# Nanobody contacts with topoisomerase II

The target is topoisomerase II from Gammaproteobacteria, possibly a single domain: MTTLRIRLELSPAQCLAYYRGVKQAVVARAEDGRTVRFPASELRRFVTPAGVHGSFELRYDDNNKLVSLRRLA

The starting nanobody, numbered sequentially along its chain: QVQLQESGGGLVQAGGSLRLSCAASGNVSNIIAMGWYRQAPGKERELVASIIIDGSTTYADSVKGRFTISRDNAKNTVYLQMNSLKPEDTAVYYCAALKDDSGGDPNYGSGATTYWGQGTQVTVSS

Every structure here, and every gain, loss or tie in binding, is computed rather than measured.

## Binder position 58 and the CDR3 loop

T58S+P106A points predicted binding downward from the starting design, our first reference. In CDR2, T58 grazes target R45, F46 and R71; serine, a methyl group smaller, no longer reaches R71. In CDR3, A106 brushes target R20 and V22, where proline had no stable partner. The lost methyl or a looser loop could be responsible.

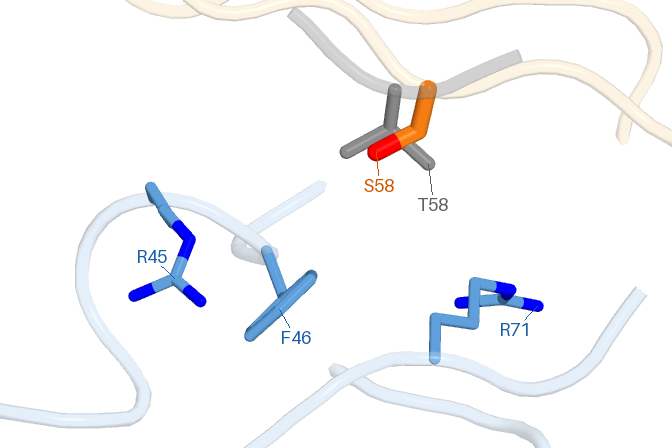
T58S beside target R45, F46 and R71, with the old side chain gray, the new one orange and target residues blue. Each close-up shows one of several predicted models, with close polar atoms joined by dashes; the discussion ignores those that don't recur across predictions.

Swapping in T58W+P106L is expected to leave a much weaker binder. The model cannot place this variant reliably, so its contacts are unknown. Tryptophan may be too bulky beside target R45, F46 and R71, or CDR3 may depend on its proline, which both variants so far remove.

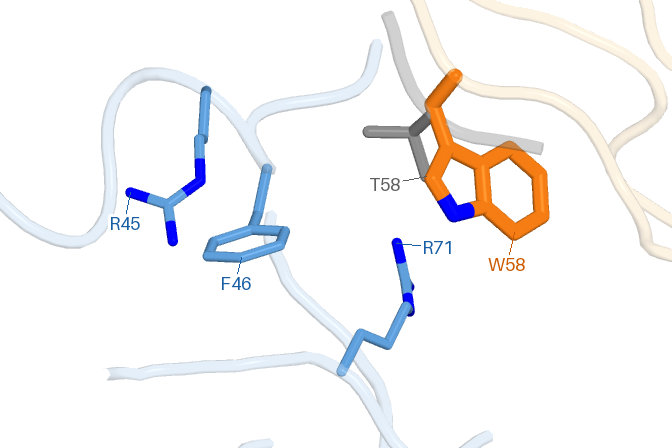
T58W near target R45, F46 and R71.

D100I+S102M gives a better predicted binder and becomes the reference. Binder D100 lay against target L16 and formed a salt bridge with R20; isoleucine gives up the bridge but covers both L16 and Y19. M102 reaches target Y19 and R20, where serine had no lasting contact. Binder D101 and D105 gain backbone hydrogen bonds to R20, while A112 leaves target A13. Burying this nonpolar helical surface plausibly outweighs an exposed charge pair, though the two CDR3 changes share the credit.

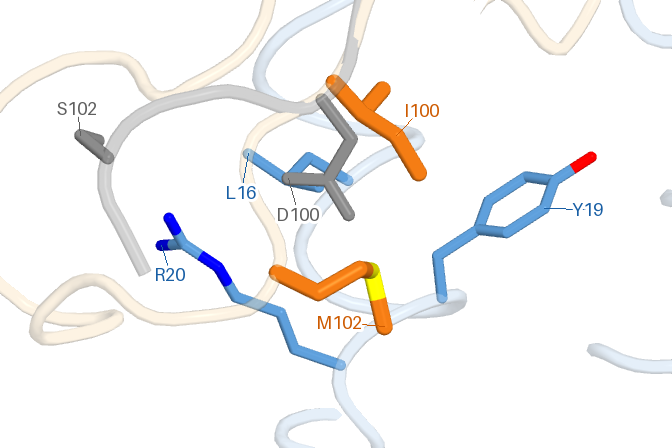
D100I+S102M with target L16, Y19 and R20.

## Around target P12, Y19 and the V47–A50 loop

I52L+A112Y is predicted to weaken binding sharply. In the reference, I52 of CDR2 rests on target R45 and V47, and A112 of CDR3 on P12 and L16. The variant has no dependable placement. Tyrosine may not fit where alanine sits against the helix, although leucine's different branching could also matter.

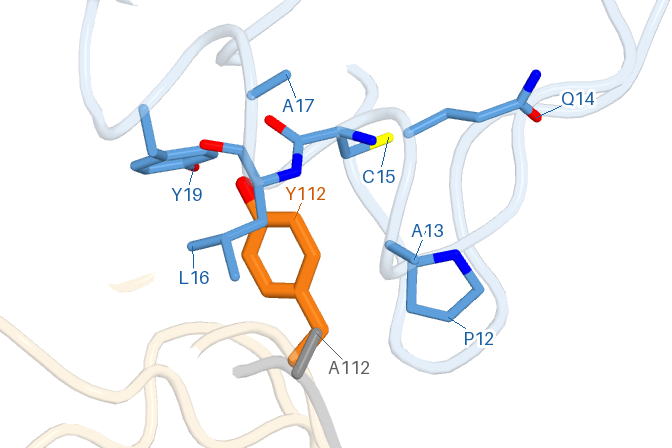
A112Y laid onto the reference pose, near target P12, A13 and L16.

For S50W+S56Q, predicted binding moves steeply downward. These CDR2 serines touch target T48 and R45, respectively, and without them the model settles on no clear complex. A large indole ring in the small space beside T48 is a likely cause, but glutamine is not tested separately.

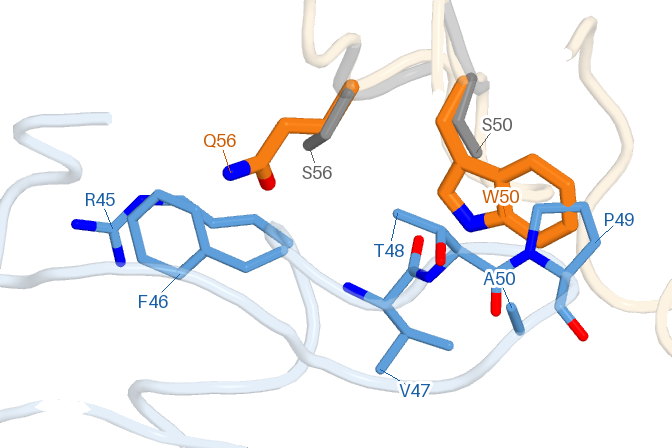
S50W+S56Q laid onto the reference pose, near target R45 and T48.

Introducing A96T+A112R should, by prediction, leave a far weaker binder, again with an uncertain binding position. Binder A96 sits against target P49, and A112 against P12 and L16. Threonine adds a branch and arginine a long, charged chain, so both may crowd nonpolar sites that a methyl group already fills.

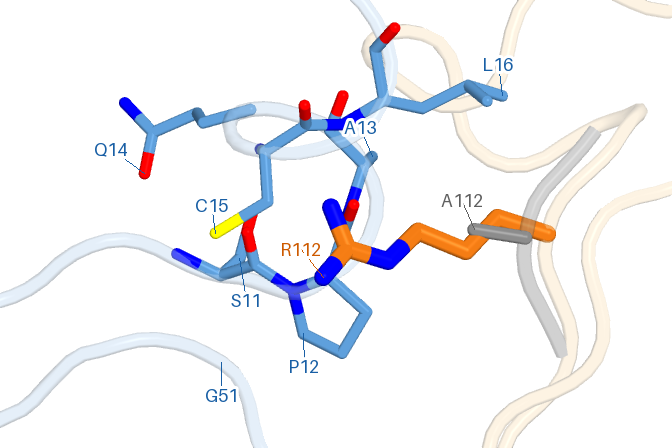
A112R laid onto the reference pose, near target P12 and L16.

I32L+T58A makes a much worse binder in the model. Leucine in CDR1 keeps isoleucine's contact with target Y19, but A58 loses the R71 contact that threonine makes in the current reference. Farther away, binder M102 leaves Y19 and R20, and D105 loses its backbone hydrogen bond to R20. Modest changes can apparently disturb another loop.

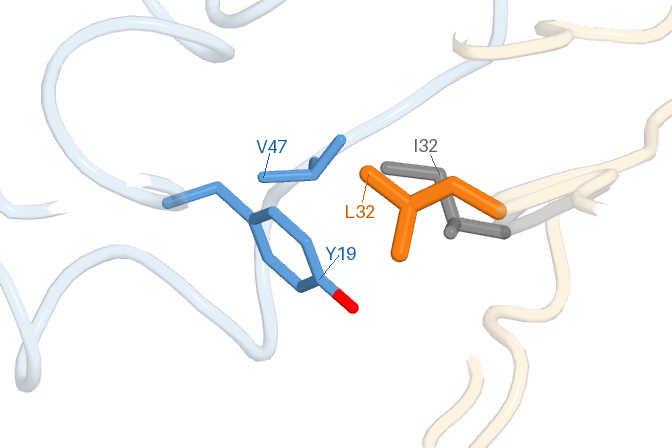
I32L beside target Y19 and V47.

The calculation predicts that S50Y+L98Q greatly weakens binding, and it yields no trustworthy arrangement of the pair. Tyrosine, like tryptophan earlier, may overfill the space between binder position 50 and target T48. Glutamine also puts a polar amide where L98 of CDR3 spans target P12 and P49, whose rings suit a hydrocarbon partner.

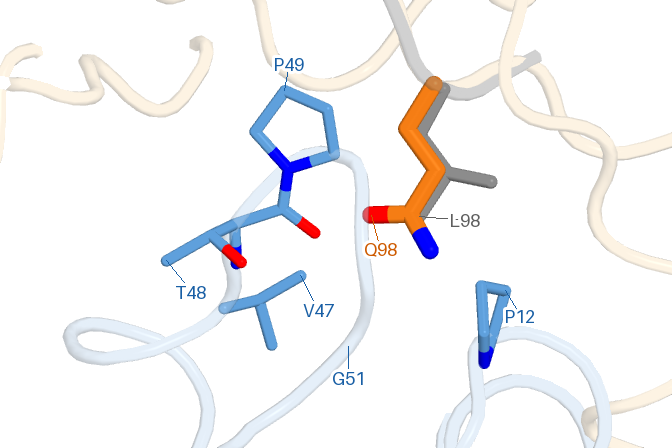
L98Q laid onto the reference pose, near target P12 and P49.

## CDR2, CDR3 and the surface around target Y19

With I52E+I53R, predicted binding goes upward, and this variant becomes the reference. Binder I52 touched target R45 and V47; glutamate instead hydrogen-bonds to Y19 and lies against R44. R53 also meets Y19, whereas I53 had no consistent partner. Binder A112 loses its contact with L16. A negative charge may suit the neighboring target arginines, and arginine can stack on an aromatic ring, but neither change is isolated.

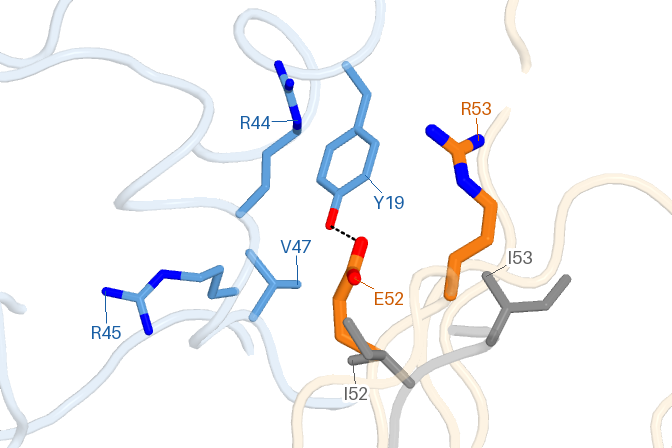
I52E+I53R with target Y19, R44, R45 and V47.

Substituting E52V+L98Y is expected to leave a weaker binder. Valine returns to target R45 and V47, giving up the hydrogen bond to Y19, and binder R53 also leaves Y19. Y98 keeps leucine's contacts with P12 and P49, adds V47 and hydrogen-bonds to the P12 backbone. Binder A112 shifts from P12 to L16. The new contacts seem not to repay what is lost around Y19.

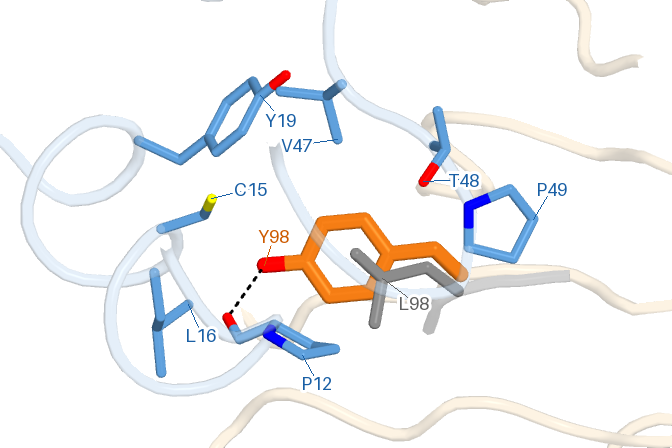
L98Y among target P12, V47 and P49.

T58A+D101L yields a far worse predicted binder. Once more, A58 loses target R71. In CDR3, D101 had a backbone hydrogen bond to R20, whereas leucine only skims L16 and R20. Binder E52 picks up R45, but M102 leaves Y19. Leucine has the same backbone groups as aspartate, so the missing bond suggests a shifted loop.

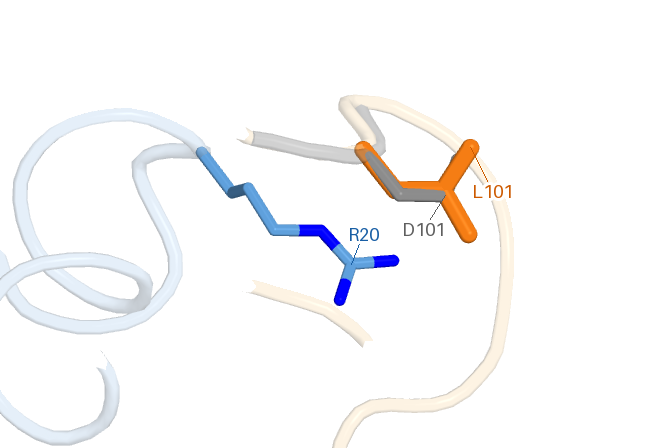
D101L beside target R20.

A33V+I100Y is computed to weaken binding greatly. In CDR1, V33 touches the same target residues as alanine: V47, T48 and P49. Y100 retains L16 but loses isoleucine's contact with Y19, and M102 loses Y19 too. Extra bulk at either position may push CDR3 off that ring.

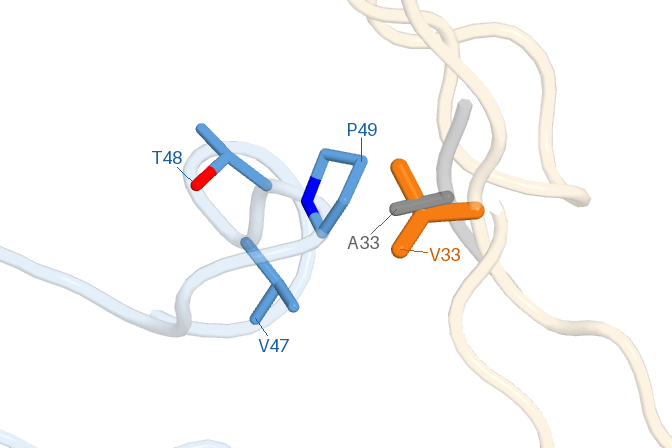
A33V against target V47, T48 and P49.

## Target P49, R45 and the neighboring binder loops

A96Y+G104D sends predicted binding far downward, with no reliable model of the complex. Tyrosine, like threonine before it, may crowd the site where binder A96 meets target P49. G104 only brushes target R20, but glycine permits backbone shapes that aspartate may resist, however attractive the nearby positive charge.

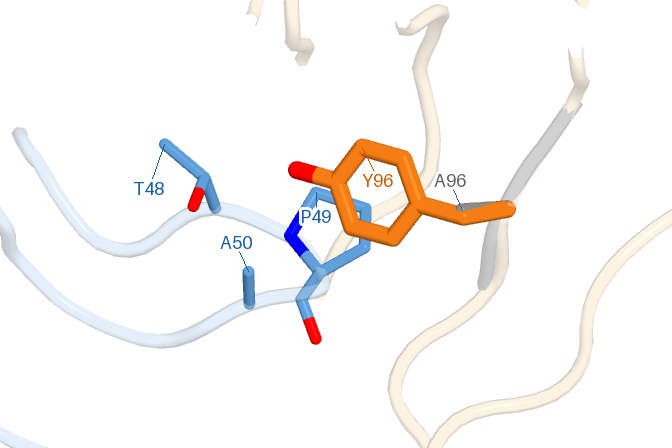
A96Y laid onto the reference pose, near target T48, P49 and A50.

Swapping in S56N+S110T leaves predicted binding about equally good, and the reference stays. N56 keeps serine's contact with target R45, while T110 in CDR3 loses a faint contact with L16. Binder E52 gains R45 and drops its hydrogen bond to Y19. These small exchanges may be unimportant or may cancel.

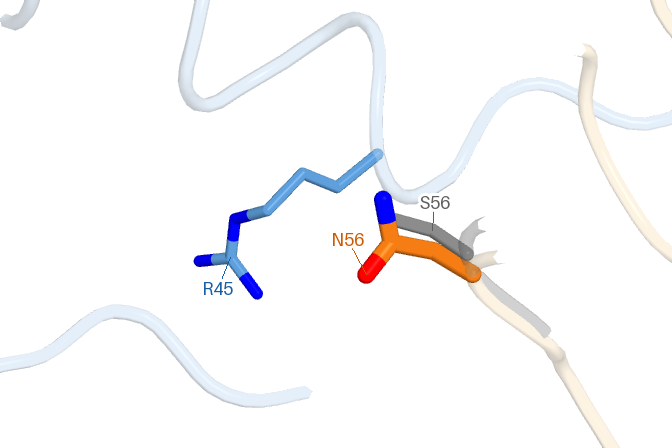
S56N beside target R45.

I32V+S56N produces a better predicted binder and is carried forward as the reference. The shorter valine still touches target Y19, and N56 still touches R45. Binder E52 makes the same exchange as in the previous variant, so the contacts do not explain the gain. The comparison points toward I32V, although S110T could have masked a benefit of S56N.

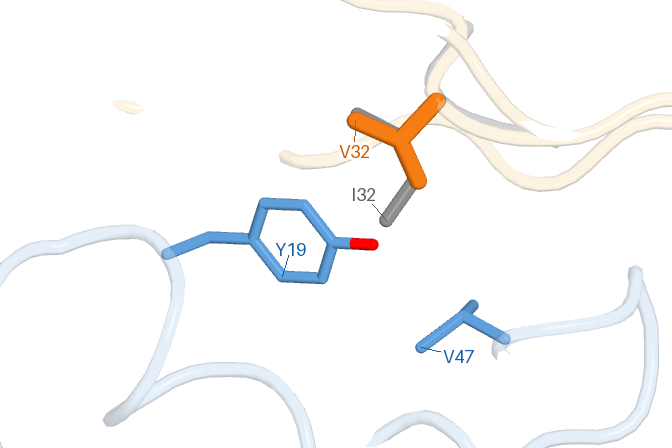
I32V beside target Y19 and V47.

M34F+L98G is predicted to weaken binding severely, and the model cannot position it with confidence. Glycine removes the binder side chain spanning target P12 and P49, probably leaving a gap. M34 of CDR1 only grazes P49; this position usually faces the nanobody core, where phenylalanine might disturb the loop's support.

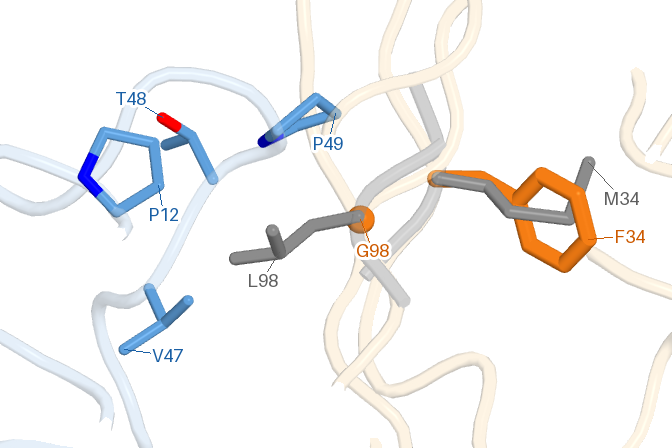
M34F+L98G laid onto the reference pose, near target P12 and P49.

## What this target wants

The best design overall carries I32V+I52E+I53R+S56N+D100I+S102M. It is predicted to bind far better than the start, with a confidently modelled interface.

Its sequence is: QVQLQESGGGLVQAGGSLRLSCAASGNVSNIVAMGWYRQAPGKERELVASIERDGNTTYADSVKGRFTISRDNAKNTVYLQMNSLKPEDTAVYYCAALKIDMGGDPNYGSGATTYWGQGTQVTVSS

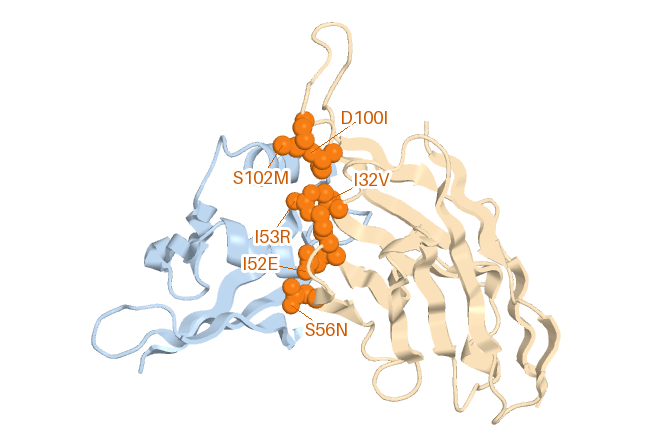
The whole final complex, with the target pale blue, the binder pale orange and side chains that differ from the start as orange spheres.

The predictions favor covering target L16 and Y19 with aliphatic side chains. Binder I100 touches both, while V32, M102 and the long side chain of R53 gather around Y19. Every variant that loses the M102 contact with Y19 fares much worse. Binder D101 holds neighboring R20 through a backbone hydrogen bond, and the original salt bridge from position 100 appears dispensable.

Around target P12 and the V47–A50 loop, they favor small side chains at binder A33, S50, A96 and A112, with leucine at 98 spanning the two prolines. Binder Y37 and T114, never varied, supply hydrogen bonds to this loop. Along the arginine-rich edge, polar residues fit: binder E52 and N56 meet target R45, and T58 meets R71.

The predictions argue against enlarging those small residues, replacing L98 or T58, or placing an aromatic ring at binder position 100. Because every variant pairs two changes, these are preferences inferred from combinations, firmest where several substitutions at one position agree.